Side-chain replacements in a minibinder against a Moheibacter cupredoxin domain-containing protein

A tryptophan, set in a loop between a histidine and an isoleucine, is the most distinctive residue of this site on the cupredoxin domain-containing protein from Moheibacter. All structures and outcomes described here are computed predictions, untested by experiment.

Target sequence: MKNLFLALTFVFTIVSCGSDQKDSTTEKPSTTASEAPKTSNVLDIKGTDDMKFDKTSFTVKSGEEITLNFTNAGVLPLETMGHNVVVLEKGADVQTFATASAKAKETNYISDLYITDIIAQTKLLGPGESETIKFTLKEPGEYTFICTFPGHWIQMKGIITAI

Starting binder sequence: MSEELAKEYRKLREKDRKEFLEQVEKLLKNLEDADLDDLSELRYYYDKFIKVSVESMKNNLFKDEEDKKEFEEIFVEMNKIFQDVYYDFNRKA

The two are predicted to dock like this:
């Protein structure tokens, strides 16, 4: 038992020490800094190997077509760190939908039990893959989007506010 | 030195892989019985587990491809277990 705890502590120590060698390349200079946020019906979202979306809040105009561009920016395989985006109806029970979907491996983690809660969805993407989907949010309100790969929704959850 | 550490890590993990999984499952079950404050600790440890696992997979810290595939399957199964524990904690409220 002490050996297993030492192994876990050792792993954490290695991760902490090993990260000193990361040269973060200089951030790309942004030429559009300081621009105030506006509504845009073009949504650009990336999923990462850290099990996160890079953007989790959007404001769109209701009744107009939305173009959602999703990229899995990670390098890990689909079977290990696949990502999708599923946009849910207002008032959907996100946790119940996500928990049921995590059991639906044969449909790439989309549950048939709550299909009427889905407004739009991407395929489950592997590393470097992208997909564009188009949909409309007819009514003003807040619409949740998640990744349904098992366990991901807890951190991979965002809101589209339609105004 | 990092090569020697990687070899030692692989040996320890391979030797104790089954025990590691059993202890993680026991830890998650104990947290399932805990109050809401333990859910915050569970989320903290789960996030750390994700970061360590991802780094290990990206740096290929495995003995061979079979070892890597076994870890990847375990990683996905642990995500399912964590989601179920998280769901049960939220139902207590």
């Amino acid at each position: 038992m002490k050996n297993l705890f030492l192994a876990l502590t050792f792993v954490f120590t290695i991760v902490s020490c090993g990260s000193d060698q990361k040269d973060s390349t200089t951030e790309k200079p942004s030429t559009t800094a300081s621009e105030a946020p506006k509504t845009s019906n073009v949504l650009d979202i990336k999923g990462t190997d850290d099990m996160k979306f890079d953007k989790t809040s959007f404001t769109v105009k209701s009744g107009e077509e939305i173009t959602l561009n999703f990229t899995n920016a990670g390098v890990l395989p689909l079977e290990t760190m696949g990502h999708n985006v599923v946009v849910l109806e207002k008032g959907a029970d996100v946790q119940t939908f996500a928990t049921a979907s995590a059991k639906a491996k044969e449909t790439n983690y989309i549950s048939d039990l709550y299909i009427t809660d889905i407004i739009a969805q991407t395929k489950l993407l592997g590393p470097g893959e992208s997909e564009t989907i188009k949909f409309t949010l007819k009514e003003p309100g807040e619409y949740t989007f998640i990744c349904t790969f098992p366990g991901h929704w807890i951190q991979m959850k965002g809101i589209i506010t339609a105004i | 030195m990092s090569e020697e550490l990687a070899k030692e890590y692989r040996k320890l993990r391979e030797k104790d892989r089954k025990e590691f999984l059993e202890q993680v499952e026991k830890l998650l079950k104990n947290l399932e019985d805990a109050d809401l404050d333990d859910l915050s600790e569970l989320r903290y440890y789960y996030d750390k587990f994700i970061k360590v696992s991802v780094e290990s997979m990206k740096n290929n810290l495995f003995k061979d491809e079979e070892d890597k595939k076994e870890f990847e399957e375990i990683f996905v199964e642990m995500n399912k277990i964590f989601q179920d524990v998280y769901y049960d904690f939220n139902r207590k409220a």

The 93-residue binder meets the target with its second and third helices. Helix 2 lies against target Asp49, Met51 and Leu76, while helix 3 runs from target Thr80 past the loop bearing Trp153 to Gln95. Each mutant is compared with its parent, the best design up to that point.

After E72R/F75M, the binder is predicted to show a large loss in affinity. In the parent, Glu72 and Phe75 of helix 3 rest on target Thr80, and Phe75 also reaches Met81. The mutant cannot be placed reliably on the target, so its contacts offer no explanation, and it is discarded.

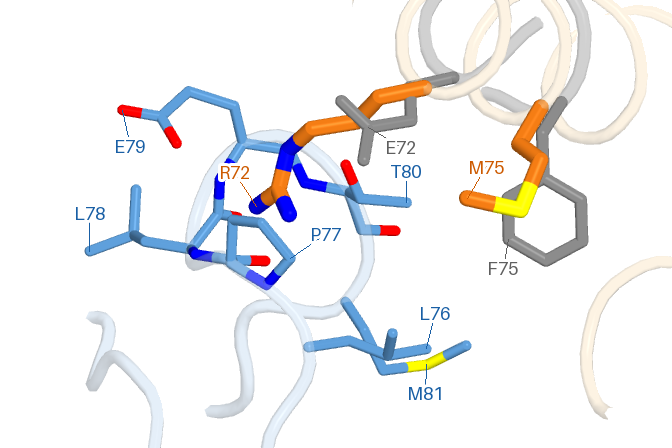
E72R/F75M laid onto the parent pose near target Leu76, Thr80 and Met81, with old side chains gray, new ones orange and target residues blue. Here and below, any dashes link polar atoms that lie close in one sampled model; the text goes by what most predictions agree on, which may be fewer bonds.

When introduced into this binder, S40E/N79G greatly improves predicted binding. Binder position 40 makes no lasting target contact as either residue. Asn79 in helix 3 grazes target Pro150, Gly151 and His152, and Gly79 still grazes the first two. The pose shifts, bringing binder Tyr87 onto target Thr96 and taking binder Lys48 off target Phe12. Removing a side chain may let the helix settle against the loop. Both replacements are carried forward.

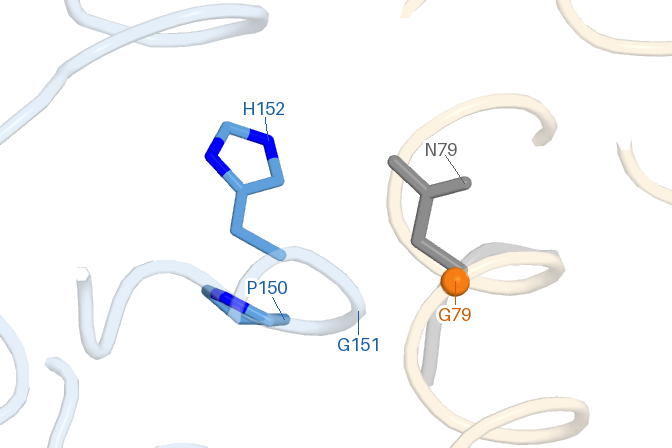
N79G beside target Pro150, Gly151 and His152.

The computed affinity of the R43K/Q83R mutant comes out far behind the parent's. Binder Arg43 only brushes target Ile154 and Gln155, whereas Gln83 hydrogen-bonds to the target backbone at Ala98 and Gly151 and lies against Trp153. A long, positive arginine may not fit there, but no dependable pose emerges to show this. The parent stands.

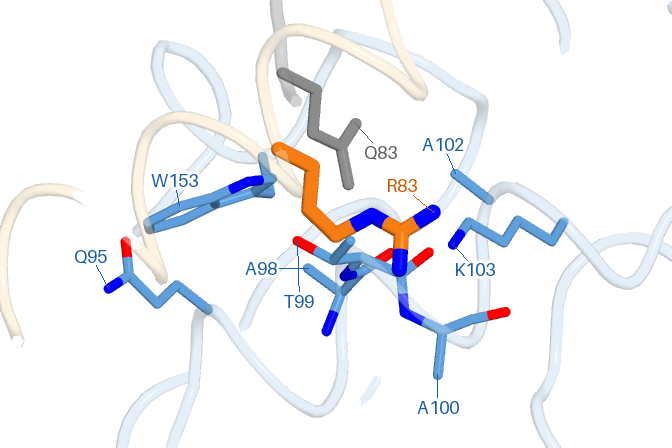
Q83R laid onto the parent pose near target Ala98, Lys103 and Trp153.

Predicted affinity for the V54L/F75Y mutant goes down sharply. Val54 in helix 2 sits against target Asp49 and Leu76, which the larger leucine only skims. Binder Tyr75 keeps target Thr80 but loses Met81, perhaps because a hydroxyl suits that nonpolar contact poorly. Binder Lys58 also leaves target Val75 and moves its salt bridge from Asp49 to Asp50. Neither replacement is kept.

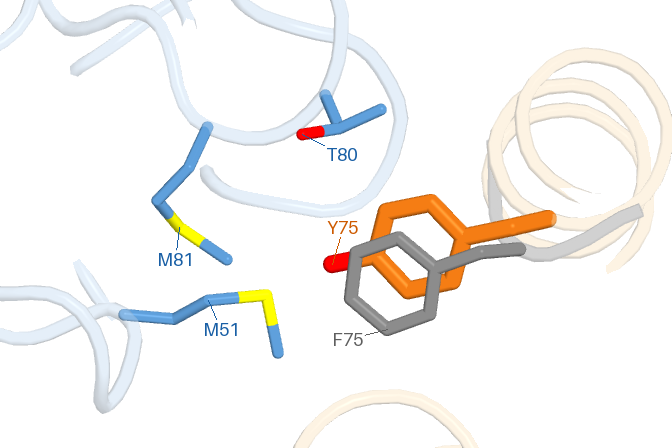
F75Y with target Met51, Thr80 and Met81.

For the D47Y/M57S mutant, the modelled strength of binding shrinks greatly. In helix 2, Asp47 hydrogen-bonds to target Gln155, whereas tyrosine leans on that residue and bonds to the backbone of target Asp50. Binder Met57 covers target Leu76 and Thr80, which serine scarcely reaches. Lost nonpolar contact may contribute, as may the broken salt bridge between binder Lys58 and target Asp49. The pair is dropped.

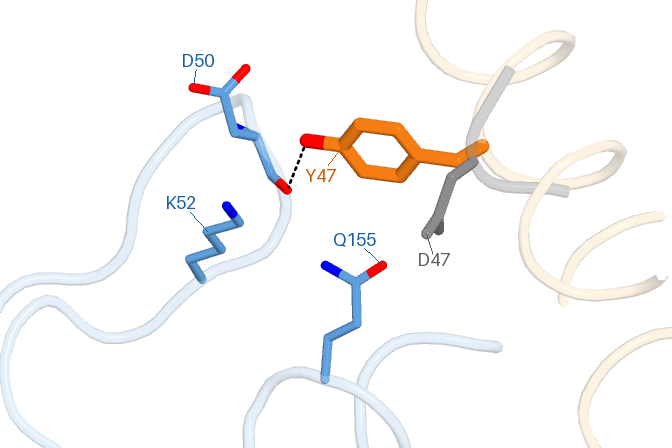
D47Y with target Asp50, Lys52 and Gln155.

After Y46R/Y86W, the binder is expected to show a large loss in affinity. Binder Tyr46 lightly touches target Met51, Gly151 and Gln155, and arginine forms hydrogen bonds to the latter two. In helix 3, Tyr86 contacts target Trp153 and Ile154, but tryptophan retains only Ile154. The new bonds may not repay the lost aromatic contact and the cost of burying a charge. The parent is retained.

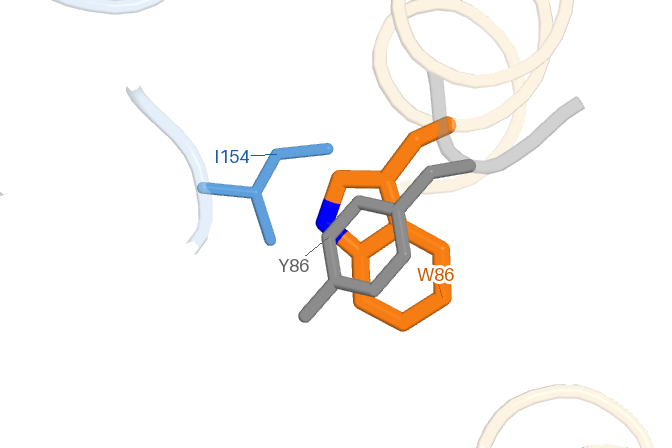
Y86W near target Ile154, with the parent laid onto the mutant pose.

Introducing I50V/Q83D improves predicted binding. Binder Val50 rests on target Met51 as isoleucine does. Binder Asp83 keeps the hydrogen bond to the target Gly151 backbone while giving up Ala98 and Trp153. Binder Gly79 now makes a backbone-to-backbone hydrogen bond with Gly151, and binder Asp84 forms a salt bridge with target Lys103. The shorter side chains plausibly allow a closer approach, and this mutant becomes the parent.

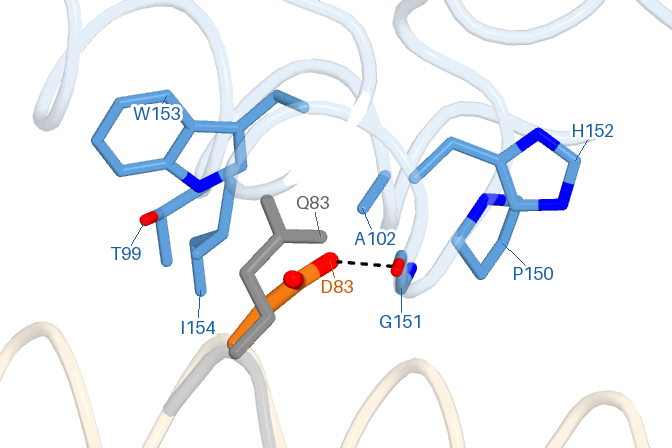
Q83D with target Thr99, Ala102 and the loop from Pro150 to Ile154.

The predicted affinity of the V54R/D84Y mutant, set against the parent, comes out far behind. Binder Val54 contacts target Leu76, and arginine adds Asp49, Met81 and a salt bridge with Asp50. Binder Tyr84 forfeits the salt bridge to target Lys103 and finds no stable partner. Crowding at position 54 or the lost charge pair could outweigh the added contacts. Both replacements are set aside.

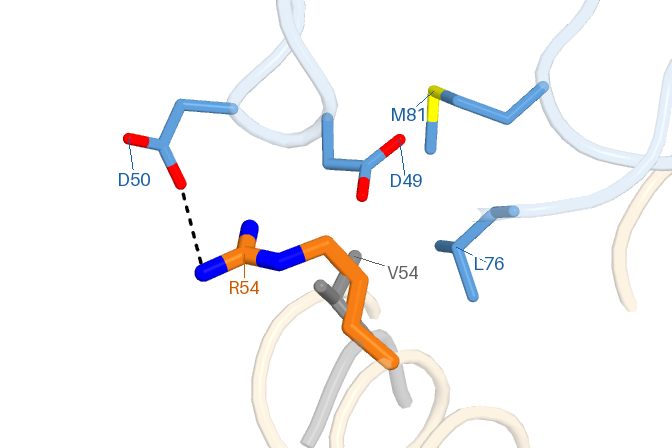
V54R among target Asp49, Asp50, Leu76 and Met81.

Computed affinity for the V50L/V54Y mutant goes down steeply. Binder Leu50 stays on target Met51, but binder position 54 trades target Leu76 for Met81. Binder Asp47 and Lys58 lose their respective bonds to target Gln155 and Asp49, suggesting that the extra bulk displaces helix 2. The parent is unchanged.

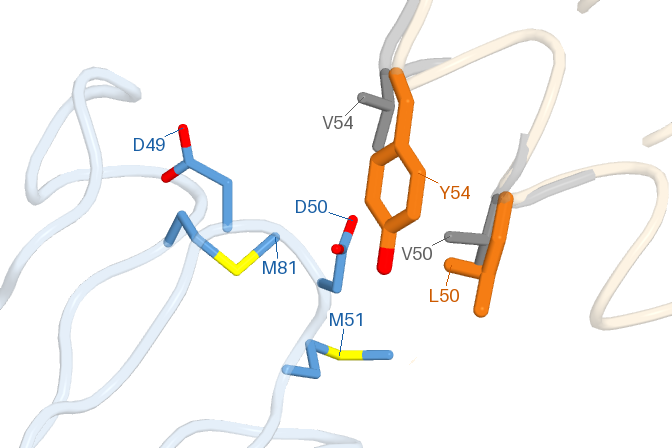
V50L/V54Y near target Asp49, Asp50, Met51 and Met81, with the parent laid onto the mutant pose.

For the E8K/K11E mutant, the predicted strength of binding persists. Both positions lie in helix 1 and have no sustained target contact before or after. The reversals also preserve net charge, which may help explain the even result. They are not carried forward.

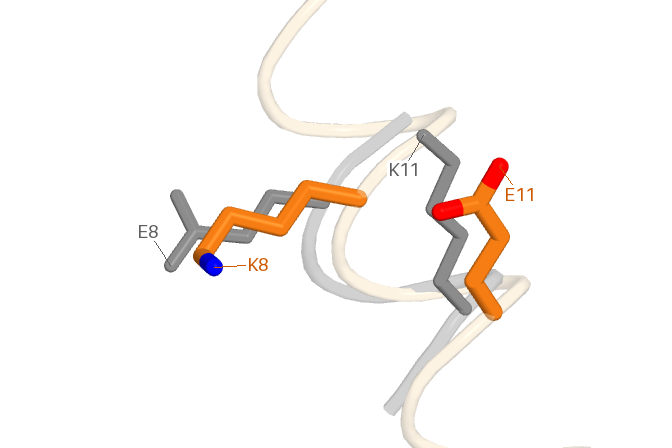
E8K/K11E, with no target residue near enough to be drawn.

After R43V/Y86E, the binder is predicted to lose affinity. Valine removes the faint contact of binder Arg43 with target Ile154. Binder Glu86 still touches Ile154 and, along with binder Arg91, gains hydrogen bonding to target Gln95, while binder Asn90 loses its bond there. Glutamate may cover the nonpolar isoleucine less well than an aromatic ring. The mutant is discarded.

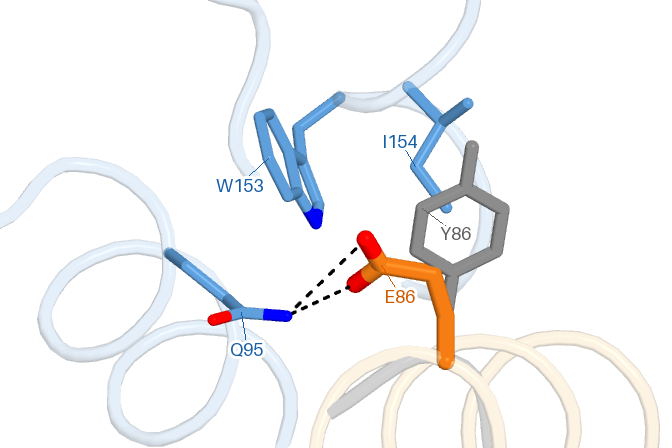
Y86E with target Gln95, Trp153 and Ile154.

When introduced into the parent, D83Q/R91K impairs predicted binding. Binder Gln83 regains target Ala98 and Trp153, but the backbone bond between binder Gly79 and target Gly151 disappears, as if the longer side chain held the helix away. Binder Lys91 preserves arginine's salt bridge with target Asp93 but not its hydrogen bond to Thr96. Neither replacement is adopted.

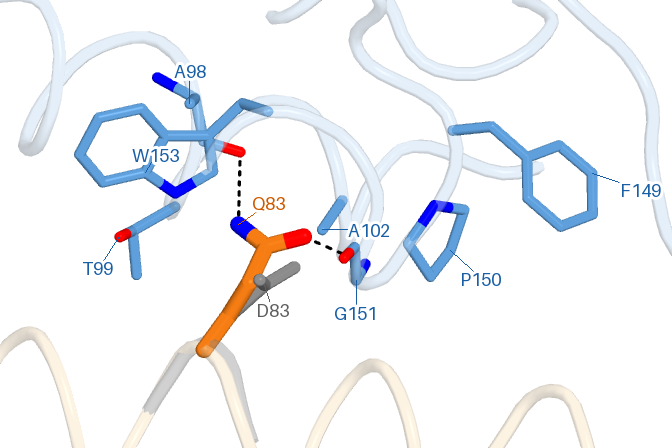
D83Q with target Ala98, Gly151 and Trp153.

The modelled affinity of the V54I/F82Y mutant comes out about even with the parent's. Binder Ile54 keeps target Leu76 and adds Met81, and binder Tyr82 lies on target Ile154 as phenylalanine does. Preserving the beta-branched shape and the aromatic ring probably explains the tolerance. The parent stays.

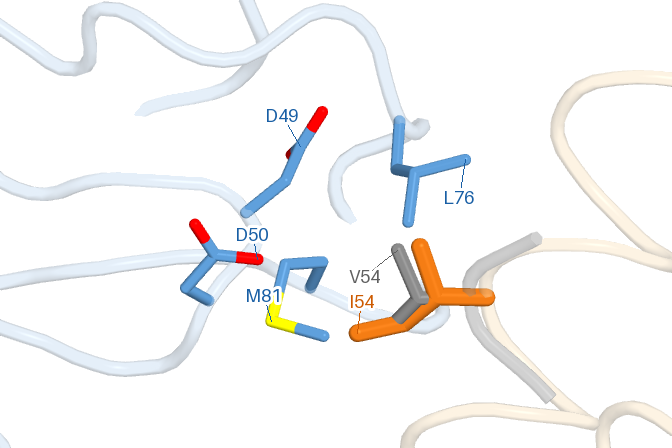
V54I among target Asp49, Asp50, Leu76 and Met81.

Predicted affinity for the R43M/R91M mutant stays about the same. Binder position 43 still just brushes target Ile154. Binder Met91 gives up arginine's bonds to target Asp93 and Thr96 and merely skims Gln95, while binder Asp47 loses its bond to target Gln155. These polar links thus appear dispensable, perhaps because water substitutes for them. The pair is not kept.

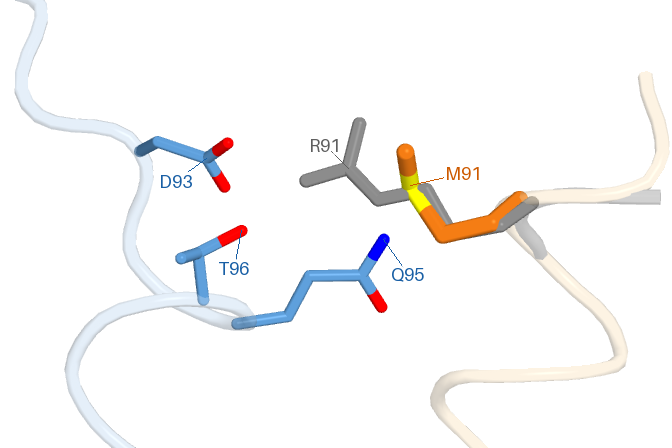
R91M with target Asp93, Gln95 and Thr96.

For the R17A/G79N mutant, the expected strength of binding shrinks. Position 17 in helix 1 has no lasting target contact either way. Binder Asn79 touches target Pro150 and bonds to its backbone, in place of glycine's bond to Gly151. Binder Phe75 loses target Thr80, and binder Arg91 loses target Asp93 and Thr96, consistent with a side chain at position 79 unseating helix 3. The parent is retained.

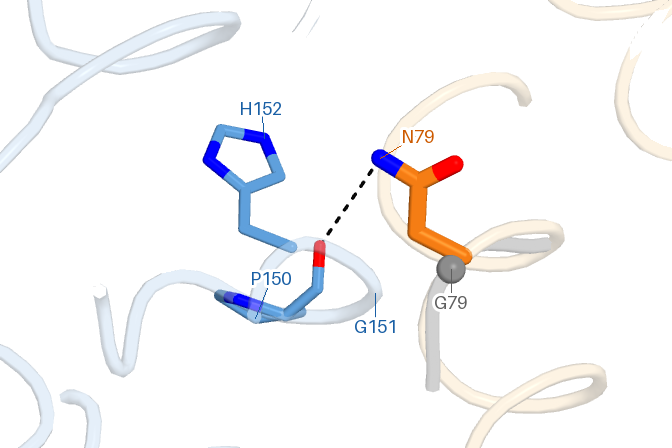
G79N beside target Pro150, Gly151 and His152.

The best design overall carries S40E/I50V/N79G/Q83D. Its interface is modelled with confidence, and it is predicted to bind far better than the starting binder.

Final binder sequence: MSEELAKEYRKLREKDRKEFLEQVEKLLKNLEDADLDDLEELRYYYDKFVKVSVESMKNNLFKDEEDKKEFEEIFVEMGKIFDDVYYDFNRKA

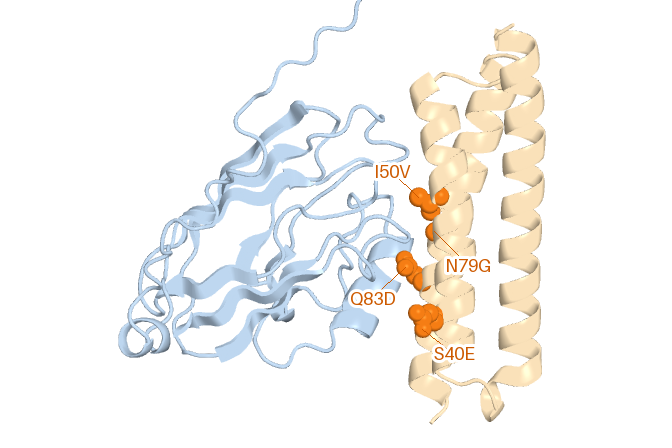
The final complex, with the target pale blue, the binder pale orange and side chains that differ from the start as orange spheres.

The predictions favor a binder whose third helix lies close to the target backbone at Gly151, with glycine at position 79 and a short hydrogen-bonding aspartate at 83. Mutants that revert either position fare worse, although neither replacement is tested alone. Around this center, the favored binder has Phe75 on target Thr80 and Met81, Val76 on target Phe149 and Pro150, and Tyr86 with phenylalanine or tyrosine at 82 on target Ile154.

On helix 2, the predictions favor compact Val50 against target Met51, valine or isoleucine at 54 and Met57 against target Leu76, and Lys58 paired with target Asp49. Binder positions 8, 11, 43 and 91 tolerate at least some change. With the caveat that all replacements come in pairs, those to avoid include leucine, arginine or tyrosine at 54, serine at 57, arginine at 83, and tryptophan or glutamate at 86. A close fit appears to matter more on this target than extra contacts from longer side chains.